A lone alanine, surrounded by lysines and arginines, sat near the middle of this mostly helical site on the large ribosomal subunit protein uL29 from Brachyspira.

The target sequence was: MAKNNKDYKSLGLEELKGELLKLEKEYQEHRFEKVVGDARQTHQLKKARKDIARVKTFIRQHELGIKK

The starting antibody Fv was: VH: QVQLPESGPRLVKPSETLSLTCSVSGESVSNDDNEWTWIRQHPGKGLEWIGNIYYNGTTNYSPSLKTRLTISIDTSKNQFYLRLNSATAADTAVYYCARINFNPDDDDDVPFAMDVWGQGTTVTVSS VL: DIVMTQSPLSLPVTPGEPASISCRSSQSFDEFFDFFDLDWYLQKPGQSPQLLIYLADDRASGVPDRFSGSGSGTYFTLKISRVEAEDVGVYYCMQSLELQPTFGQGTKVEIK

The two are predicted to dock like this:
Amino acid sequence: MAKNNKDYKSLGLEELKGELLKLEKEYQEHRFEKVVGDARQTHQLKKARKDIARVKTFIRQHELGIKK
Amino acid sequence: QVQLPESGPRLVKPSETLSLTCSVSGESVSNDDNEWTWIRQHPGKGLEWIGNIYYNGTTNYSPSLKTRLTISIDTSKNQFYLRLNSATAADTAVYYCARINFNPDDDDDVPFAMDVWGQGTTVTVSS
Amino acid sequence: DIVMTQSPLSLPVTPGEPASISCRSSQSFDEFFDFFDLDWYLQKPGQSPQLLIYLADDRASGVPDRFSGSGSGTYFTLKISRVEAEDVGVYYCMQSLELQPTFGQGTKVEIK
């Protein structure tokens, strides 16, 4: 596992909603930075997309009652 | 590597229950990062989602099948199951089981999609 | 229900030529963040479906780079830059935006 400091799986629903807003803002900022064409920024955008998908998945599981 | 062979009777009489088993190997059905799924494909037709089950037994069913459908899981046998009551000729299809994995501890390609499928089993509903 | 509509339904190709398959949804995906719970599957003759593309444009492990996905909103495309004989089969898009996933009707790619 890389240096991921967040364990989204262990977060509660309200914490996950807060993380989603934060990740969405960070993604938007990275999109503006991509203008410079840096290969590391392309990789960061792809990772951010996957983190947002993870968080959305866990939020859905909480709303379905699969996770608490 | 994860494998999902399907098994069950190949011929089911009308009005009887269609029962299938997906045997999971290479991974535990109780892994809470997984969603276990049934898909079917009628002869000459496309793919149809039937329903899913999570490790804790929570299920979601296709509205068109909901009244006849039960999906269940047995963690001690590492299997999950499809039961479709009151079978008709319209239930004749190839049935697949599939897995979605969304483990956040992997830093690369977690697909959030059905990345592992069984080989499929054909069930015919006929007198 | 979200309806997924593929075009074309039949696509005869010559090996070495490009191919393009479209998929339209009856409901718009969230465009603000380019997060498209749209997948592409290939079912080769006599085989189970296999995942090709997820999140609209991410290739699954082991999928050749001649396959690429793109799109946003209601319109998504799968492209094969140079078709090979082993690429024949039926291609399906699938949405997973809602609890009930739905597939497109499939596009049959075959050698003409």
């Amino acid at each position: 596992m890389a240096k991921n400091n967040k364990d989204y799986k262990s977060l509660g629903l309200e914490e996950l909603k807060g993380e989603l807003l934060k990740l969405e803002k960070e993604y938007q900022e990275h999109r503006f930075e991509k203008v410079v064409g840096d290969a590391r920024q392309t990789h960061q955008l792809k990772k951010a997309r996957k983190d947002i998908a993870r968080v959305k998945t866990f939020i859905r599981q909480h709303e379905l009652g699969i996770k608490k | 590597q994860v494998q999902l062979p399907e098994s069950g009777p190949r011929l089911v009489k009308p009005s009887e229950t269609l029962s299938l088993t997906c045997s999971v190997s290479g991974e535990s059905v109780s892994n809470d990062d997984n969603e276990w799924t049934w898909i079917r494909q009628h002869p000459g037709k496309g793919l149809e989602w039937i329903g899913n089950i999570y490790y804790n037994g929570t299920t979601n069913y296709s509205p068109s099948l909901k009244t006849r459908l039960t999906i269940s899981i047995d963690t001690s046998k590492n299997q999950f199951y499809l039961r479709l009551n009151s079978a008709t000729a319209a239930d004749t299809a190839v049935y697949y089981c599939a897995r979605i994995n969304f483990n956040p501890d992997d830093d690369d390609d977690v697909p959030f999609a059905m990345d592992v499928w069984g080989q499929g089993t054909t069930v015919t509903v006929s007198s | 229900d979200i309806v997924m509509t593929q075009s074309p339904l039949s696509l005869p190709v010559t090996p070495g030529e490009p191919a393009s398959i479209s998929c339209r949804s009856s409901q718009s995906f969230d465009e603000f963040f380019d997060f498209f719970d749209l997948d592409w599957y290939l079912q080769k003759p006599g085989q189970s479906p296999q995942l090709l593309i997820y999140l609209a444009d991410d290739r699954a492990s082991g999928v050749p780079d001649r396959f690429s996905g793109s799109g946003s909103g209601t319109y998504f495309t799968l492209k094969i830059s140079r078709v090979e004989a082993e690429d024949v089969g039926v291609y399906y898009c699938m949405q997973s935006l809602e609890l009930q996933p739905t597939f497109g009707q499939g596009t049959k790619v075959e050698i003409k």

All structures and outcomes here were predicted by a structural model, and none was verified by experiment. Numbering runs sequentially along each chain. Binder residues carry the label VH or VL, and all others, such as that alanine, A53, belong to the target.

The first step combined VH N56->D with VL L99->R. The asparagine had only grazed target G65 and I66, while the leucine rested on L64. Against the starting design, the pair was predicted to make a poorer binder, and it was dropped. The variant had no reliable pose, but charged side chains plausibly suited this nonpolar patch badly.

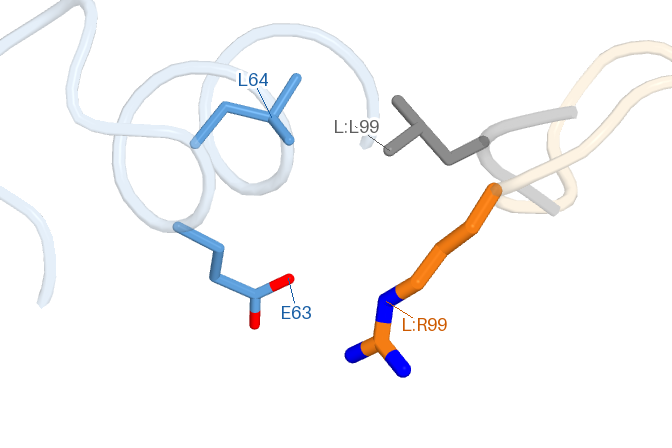
VL L99->R is shown near target E63 and L64, with the old side chain gray, the new one orange and the target residues blue. In every panel, a dashed line is a polar contact in that particular model; some don't hold up in repeat predictions, and the text doesn't count them.

Next came VH V110->E and VL E98->Y, at positions with no steady hold on the target. With both in the sequence, modelled affinity was about the same, so the working design stayed as it was. The glutamate found no partner and the tyrosine merely brushed R60, which probably added too little to matter.

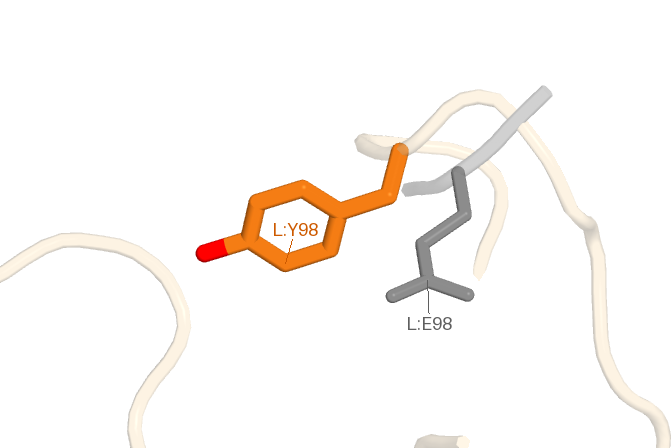
VL E98->Y is shown, with no target residue near enough to draw.

VH P104->Q replaced a proline lying against R54 and F58, and VH D105->L replaced an aspartate with no lasting contact. The computed verdict was probably no real difference in affinity, and neither was kept. The glutamine skimmed R54 and the leucine skimmed N5. Elsewhere VH Y55 settled on I66, perhaps offsetting the proline's lost packing.

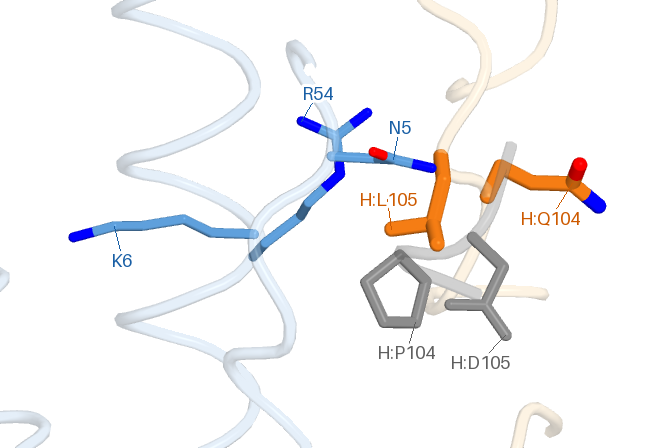
VH P104->Q and VH D105->L appear with target N5, K6 and R54, the old binder laid onto the new pose.

VL F35->K exchanged a ring packed against Y27 and R49, while VL E98->Q altered a residue with no regular partner. Predicted affinity was lower than for the working design, and both changes were discarded. The complex could not be placed with confidence. A lysine beside R49 might have been repelled, though this step did not isolate it.

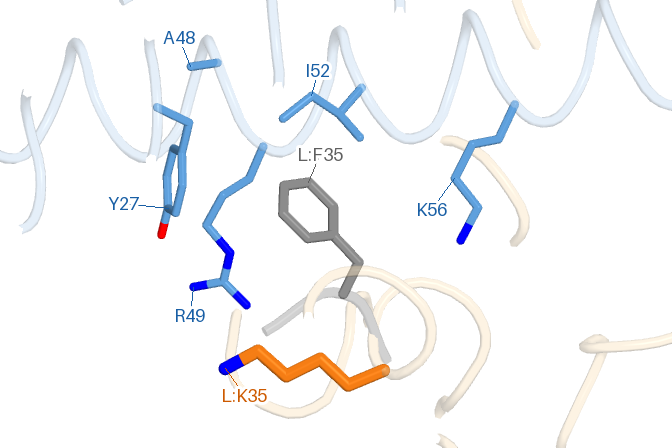
VL F35->K is shown among target Y27, R49, I52 and K56.

The following step paired VH F102->E with VL D57->E. The phenylalanine had leaned on T57 and Q61, and the aspartate had formed a salt bridge with R49. Together the changes were predicted to give a better binder, which became the working design.

VH E102 stayed against T57 and hydrogen-bonded to Q61. VL E57 packed against R49 and bridged to both R49 and R31, presumably helped by its extra methylene. Elsewhere VH Y54 reached L64 and VH D106 gained packing and a salt bridge with K47, while VL Y54 lost its hydrogen bond to K50. Either change could have supplied the gain.

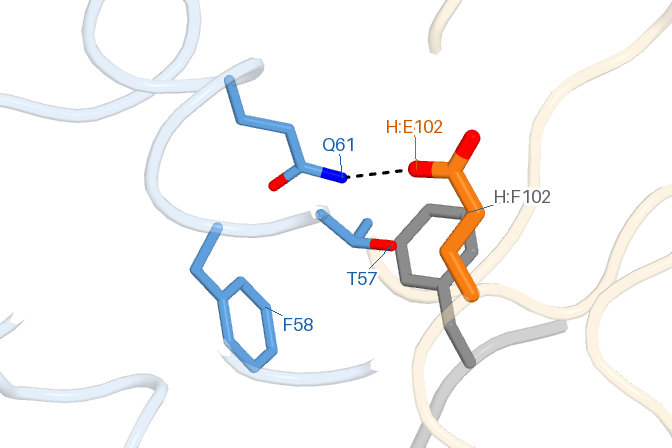
VH F102->E is shown beside target T57, F58 and Q61.

VH F112->R and VL L55->H altered the middle of the interface, where the phenylalanine covered K50, A53 and R54 and the leucine covered R49, K50 and A53. Once they were in place, expected affinity fell, and they were set aside. No dependable pose emerged. The area around A53 probably favored nonpolar cover, and an arginine would have brought positive charge to an already positive helix.

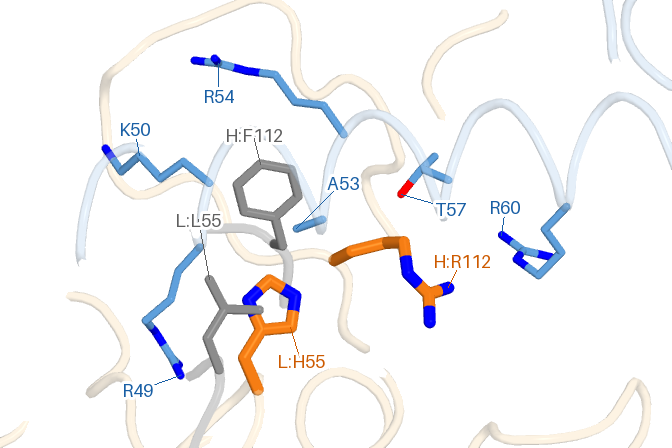
VH F112->R and VL L55->H appear with target R49, K50, A53 and R54.

VL F35->V was then tried alone, again replacing the ring on Y27 and R49. The prediction read as a probable loss of affinity, so the phenylalanine stayed. The model gave no trustworthy arrangement for this variant. Because valine is also nonpolar, the result suggested that the position needed the ring's reach or flat surface.

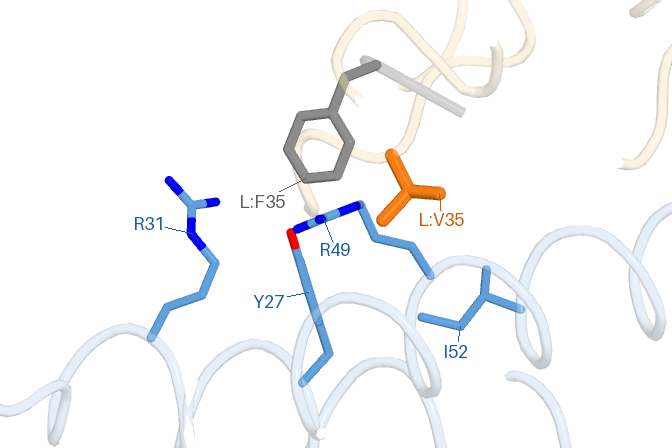
VL F35->V is shown with target Y27, R31, R49 and I52.

VH Y54->Q replaced a tyrosine on L64 and I66, and VH F112->P replaced the ring over K50, A53 and R54. This variant came out below the working design in computed affinity and was not adopted. The glutamine retained only I66 and the proline only K50. VH D106 also stopped packing against K47, and a backbone hydrogen bond between VL S96 and R60 disappeared. Reduced coverage at both positions was the likely cost.

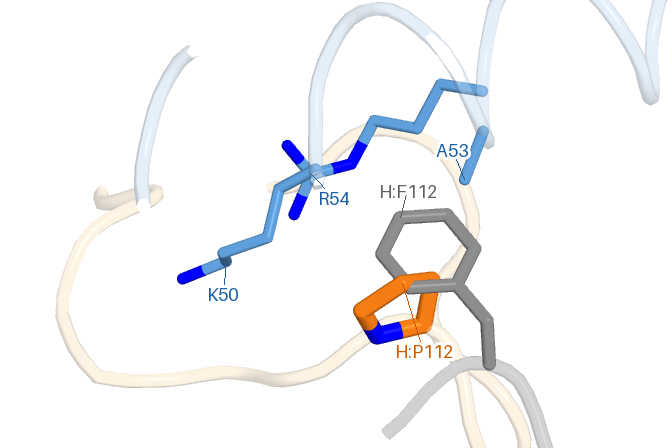
VH F112->P is shown next to target K50, A53 and R54.

VL L99->E changed only the leucine that now lay against R60 and L64. It was predicted to leave a far poorer binder and was rejected. There was no secure pose to inspect, but the nearby arginine evidently did not make an acid welcome. Together with the earlier VL L99->R variant, this pointed to a need for nonpolar packing on L64.

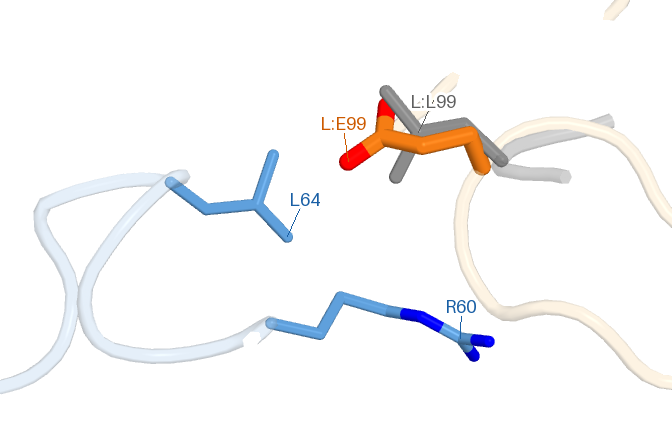
VL L99->E appears with target R60 and L64, the variant laid onto the earlier design's pose.

VH N103->Y came with VL F36->E. The asparagine had hydrogen-bonded to R54 and nestled against R54 and F58, while the phenylalanine pressed on R49 and I52. With these changes, modelled affinity dropped, and the working design stood. Neither new side chain held a contact, and VH D106 lost its packing and salt bridge with K47. Those losses apparently outweighed its release from the like charge of D51.

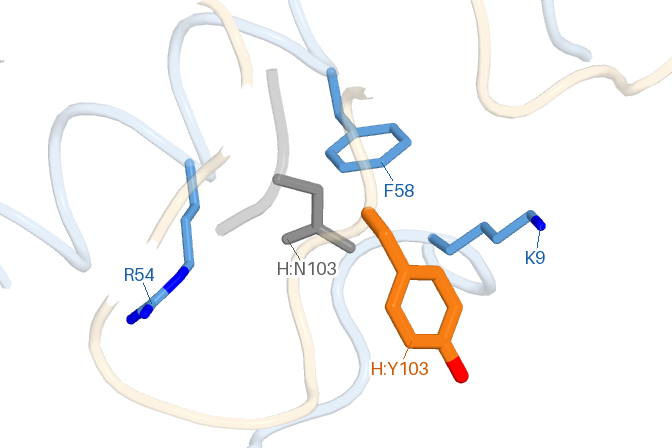
VH N103->Y is shown with target K9, R54 and F58.

VL D37->F replaced an aspartate salt-bridged to K56, and VL L97->S replaced a leucine just touching R60. The computed reading was a probable gain in affinity, and both were carried forward. The new ring lay across A53 and K56, the serine had no steady partner, and VH D106 no longer packed against K47. Covering alanine and the hydrocarbon stem of lysine may have been worth more than the salt bridge, although the serine's share could not be separated.

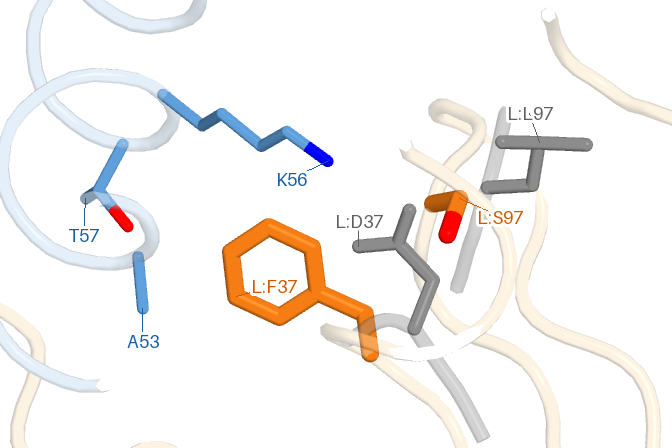
VL D37->F and VL L97->S appear with target A53, K56 and T57.

VH E102->V was coupled with VL F33->P. By then the glutamate touched T57, bridged to R60 and hydrogen-bonded to Q61, and the phenylalanine rested on L20 and E24. Predicted affinity rose above that of the working design, and both changes were kept.

The valine held on to T57, and the proline made only glancing contact with Q28. Around them, VH N56 packed against I66, VL F35 reached A53, and VL D34 gained a backbone hydrogen bond to Y27. Since the changed residues themselves gave up contacts, the benefit may have come from the way the loops settled.

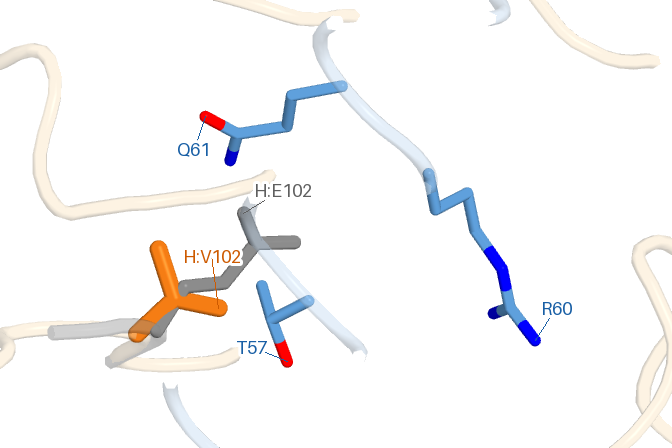
VH E102->V is shown beside target T57, R60 and Q61.

VH V110->D replaced a valine at the fringe of K50. This change alone was predicted to yield a better binder, and it joined the working design. The aspartate made a backbone hydrogen bond to K50. A short polar residue may have suited this loop, whereas the longer glutamate had brought no gain in an earlier background and alongside another change.

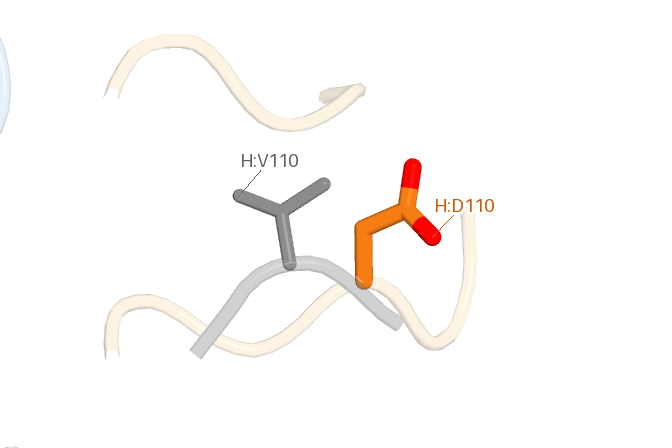
VH V110->D is shown, with no target residue close enough to include.

VH D110->N then removed the charge from the residue bonded to K50. With asparagine in the sequence, expected affinity was essentially unchanged, and the aspartate was retained. The asparagine had no persistent contact, so neither the charge nor that hydrogen bond seemed essential. The contacts therefore did not fully explain the preceding gain.

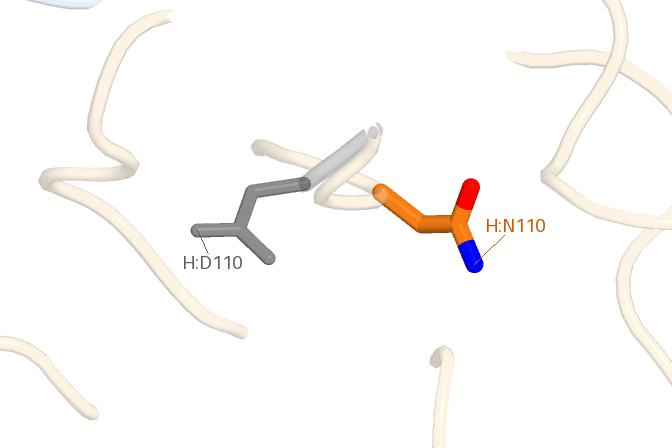
VH D110->N is shown, with no target residue within drawing range.

VH D33->N neutralized an aspartate bridged to K9, while VL P33->F restored the original ring where proline now lay against E24, Y27 and Q28. The model's verdict was a probable loss of affinity, and the pair was left behind. The asparagine kept a hydrogen bond to K9. The ring added I52 to the proline's contacts, but VL F35 came away from A53 and K56. The lost salt bridge, the disturbed neighbor, or both could have been responsible.

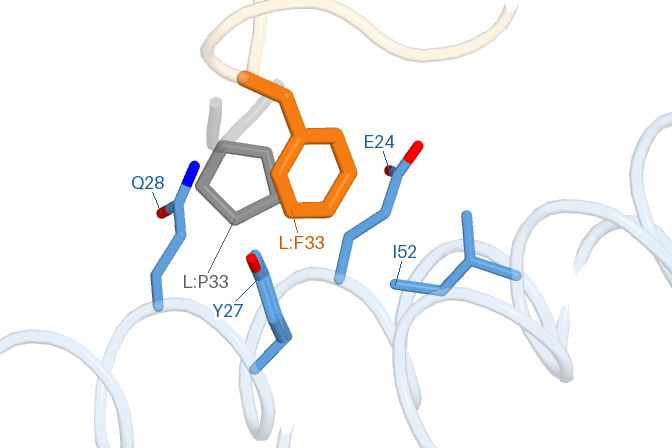
VL P33->F is shown among target E24, Y27, Q28 and I52.

VH Y54->H replaced a tyrosine spanning Q61, L64 and I66, and VH D107->Q replaced an aspartate that scarcely reached K3. Relative to the working design, computed affinity was lower, and neither was taken up. The histidine kept only I66, and the glutamine had no stable contact. VH Y55 and VH N56 left I66, and VL S97 lost a backbone hydrogen bond it had acquired with R60. New contacts from VH E35 to R60 and from VH N103 to R54 apparently did not make up for the thinner packing.

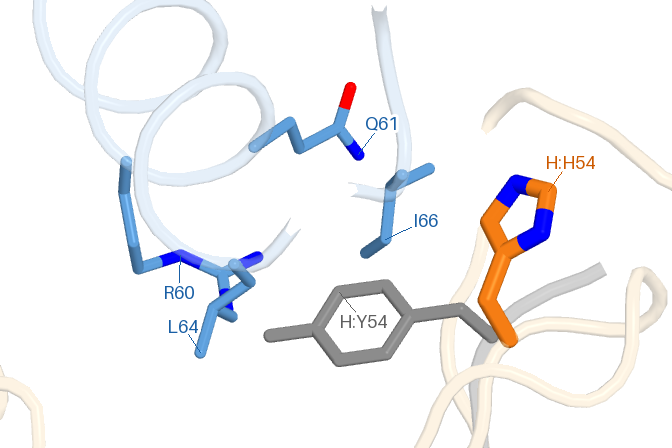
VH Y54->H is shown with target R60, Q61, L64 and I66.

The best design overall carried VH F102->V and VH V110->D, along with VL F33->P, VL D37->F, VL D57->E and VL L97->S. It was predicted to bind far better than the start, with a confidently modelled interface.

Its sequence was: VH: QVQLPESGPRLVKPSETLSLTCSVSGESVSNDDNEWTWIRQHPGKGLEWIGNIYYNGTTNYSPSLKTRLTISIDTSKNQFYLRLNSATAADTAVYYCARINVNPDDDDDDPFAMDVWGQGTTVTVSS VL: DIVMTQSPLSLPVTPGEPASISCRSSQSFDEFPDFFFLDWYLQKPGQSPQLLIYLAEDRASGVPDRFSGSGSGTYFTLKISRVEAEDVGVYYCMQSSELQPTFGQGTKVEIK

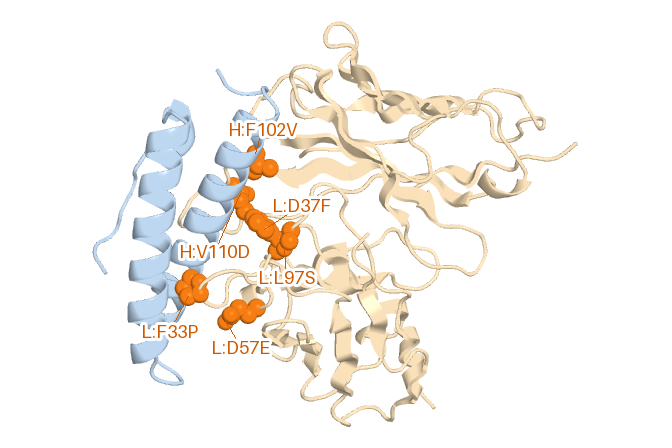
The whole final complex is shown with the target pale blue, the binder pale orange and the side chains that differ from the start as orange spheres.

The predictions favored a nonpolar center bordered by acids. VH F112, VL F35, VL F37 and VL L55 covered target A53 and the long basic side chains around it, and valine was no substitute for the ring of VL F35. A second patch, at target L64 and I66, favored the aromatic VH Y54 and the nonpolar VL L99. At the border, VL E57 and VL D58 paired with R49, VL E57 also reached R31, and VH D32 and VH D33 met K9. A short polar residue suited VH position 110, while VH V102 and VL P33 were supported only as a pair.

The predictions argued against shrinking the packing aromatics, against replacing VH N103 and VL F36 together, and against putting charge on either nonpolar patch. Positive as this target was, an acid in place of VL L99 brought the largest predicted loss.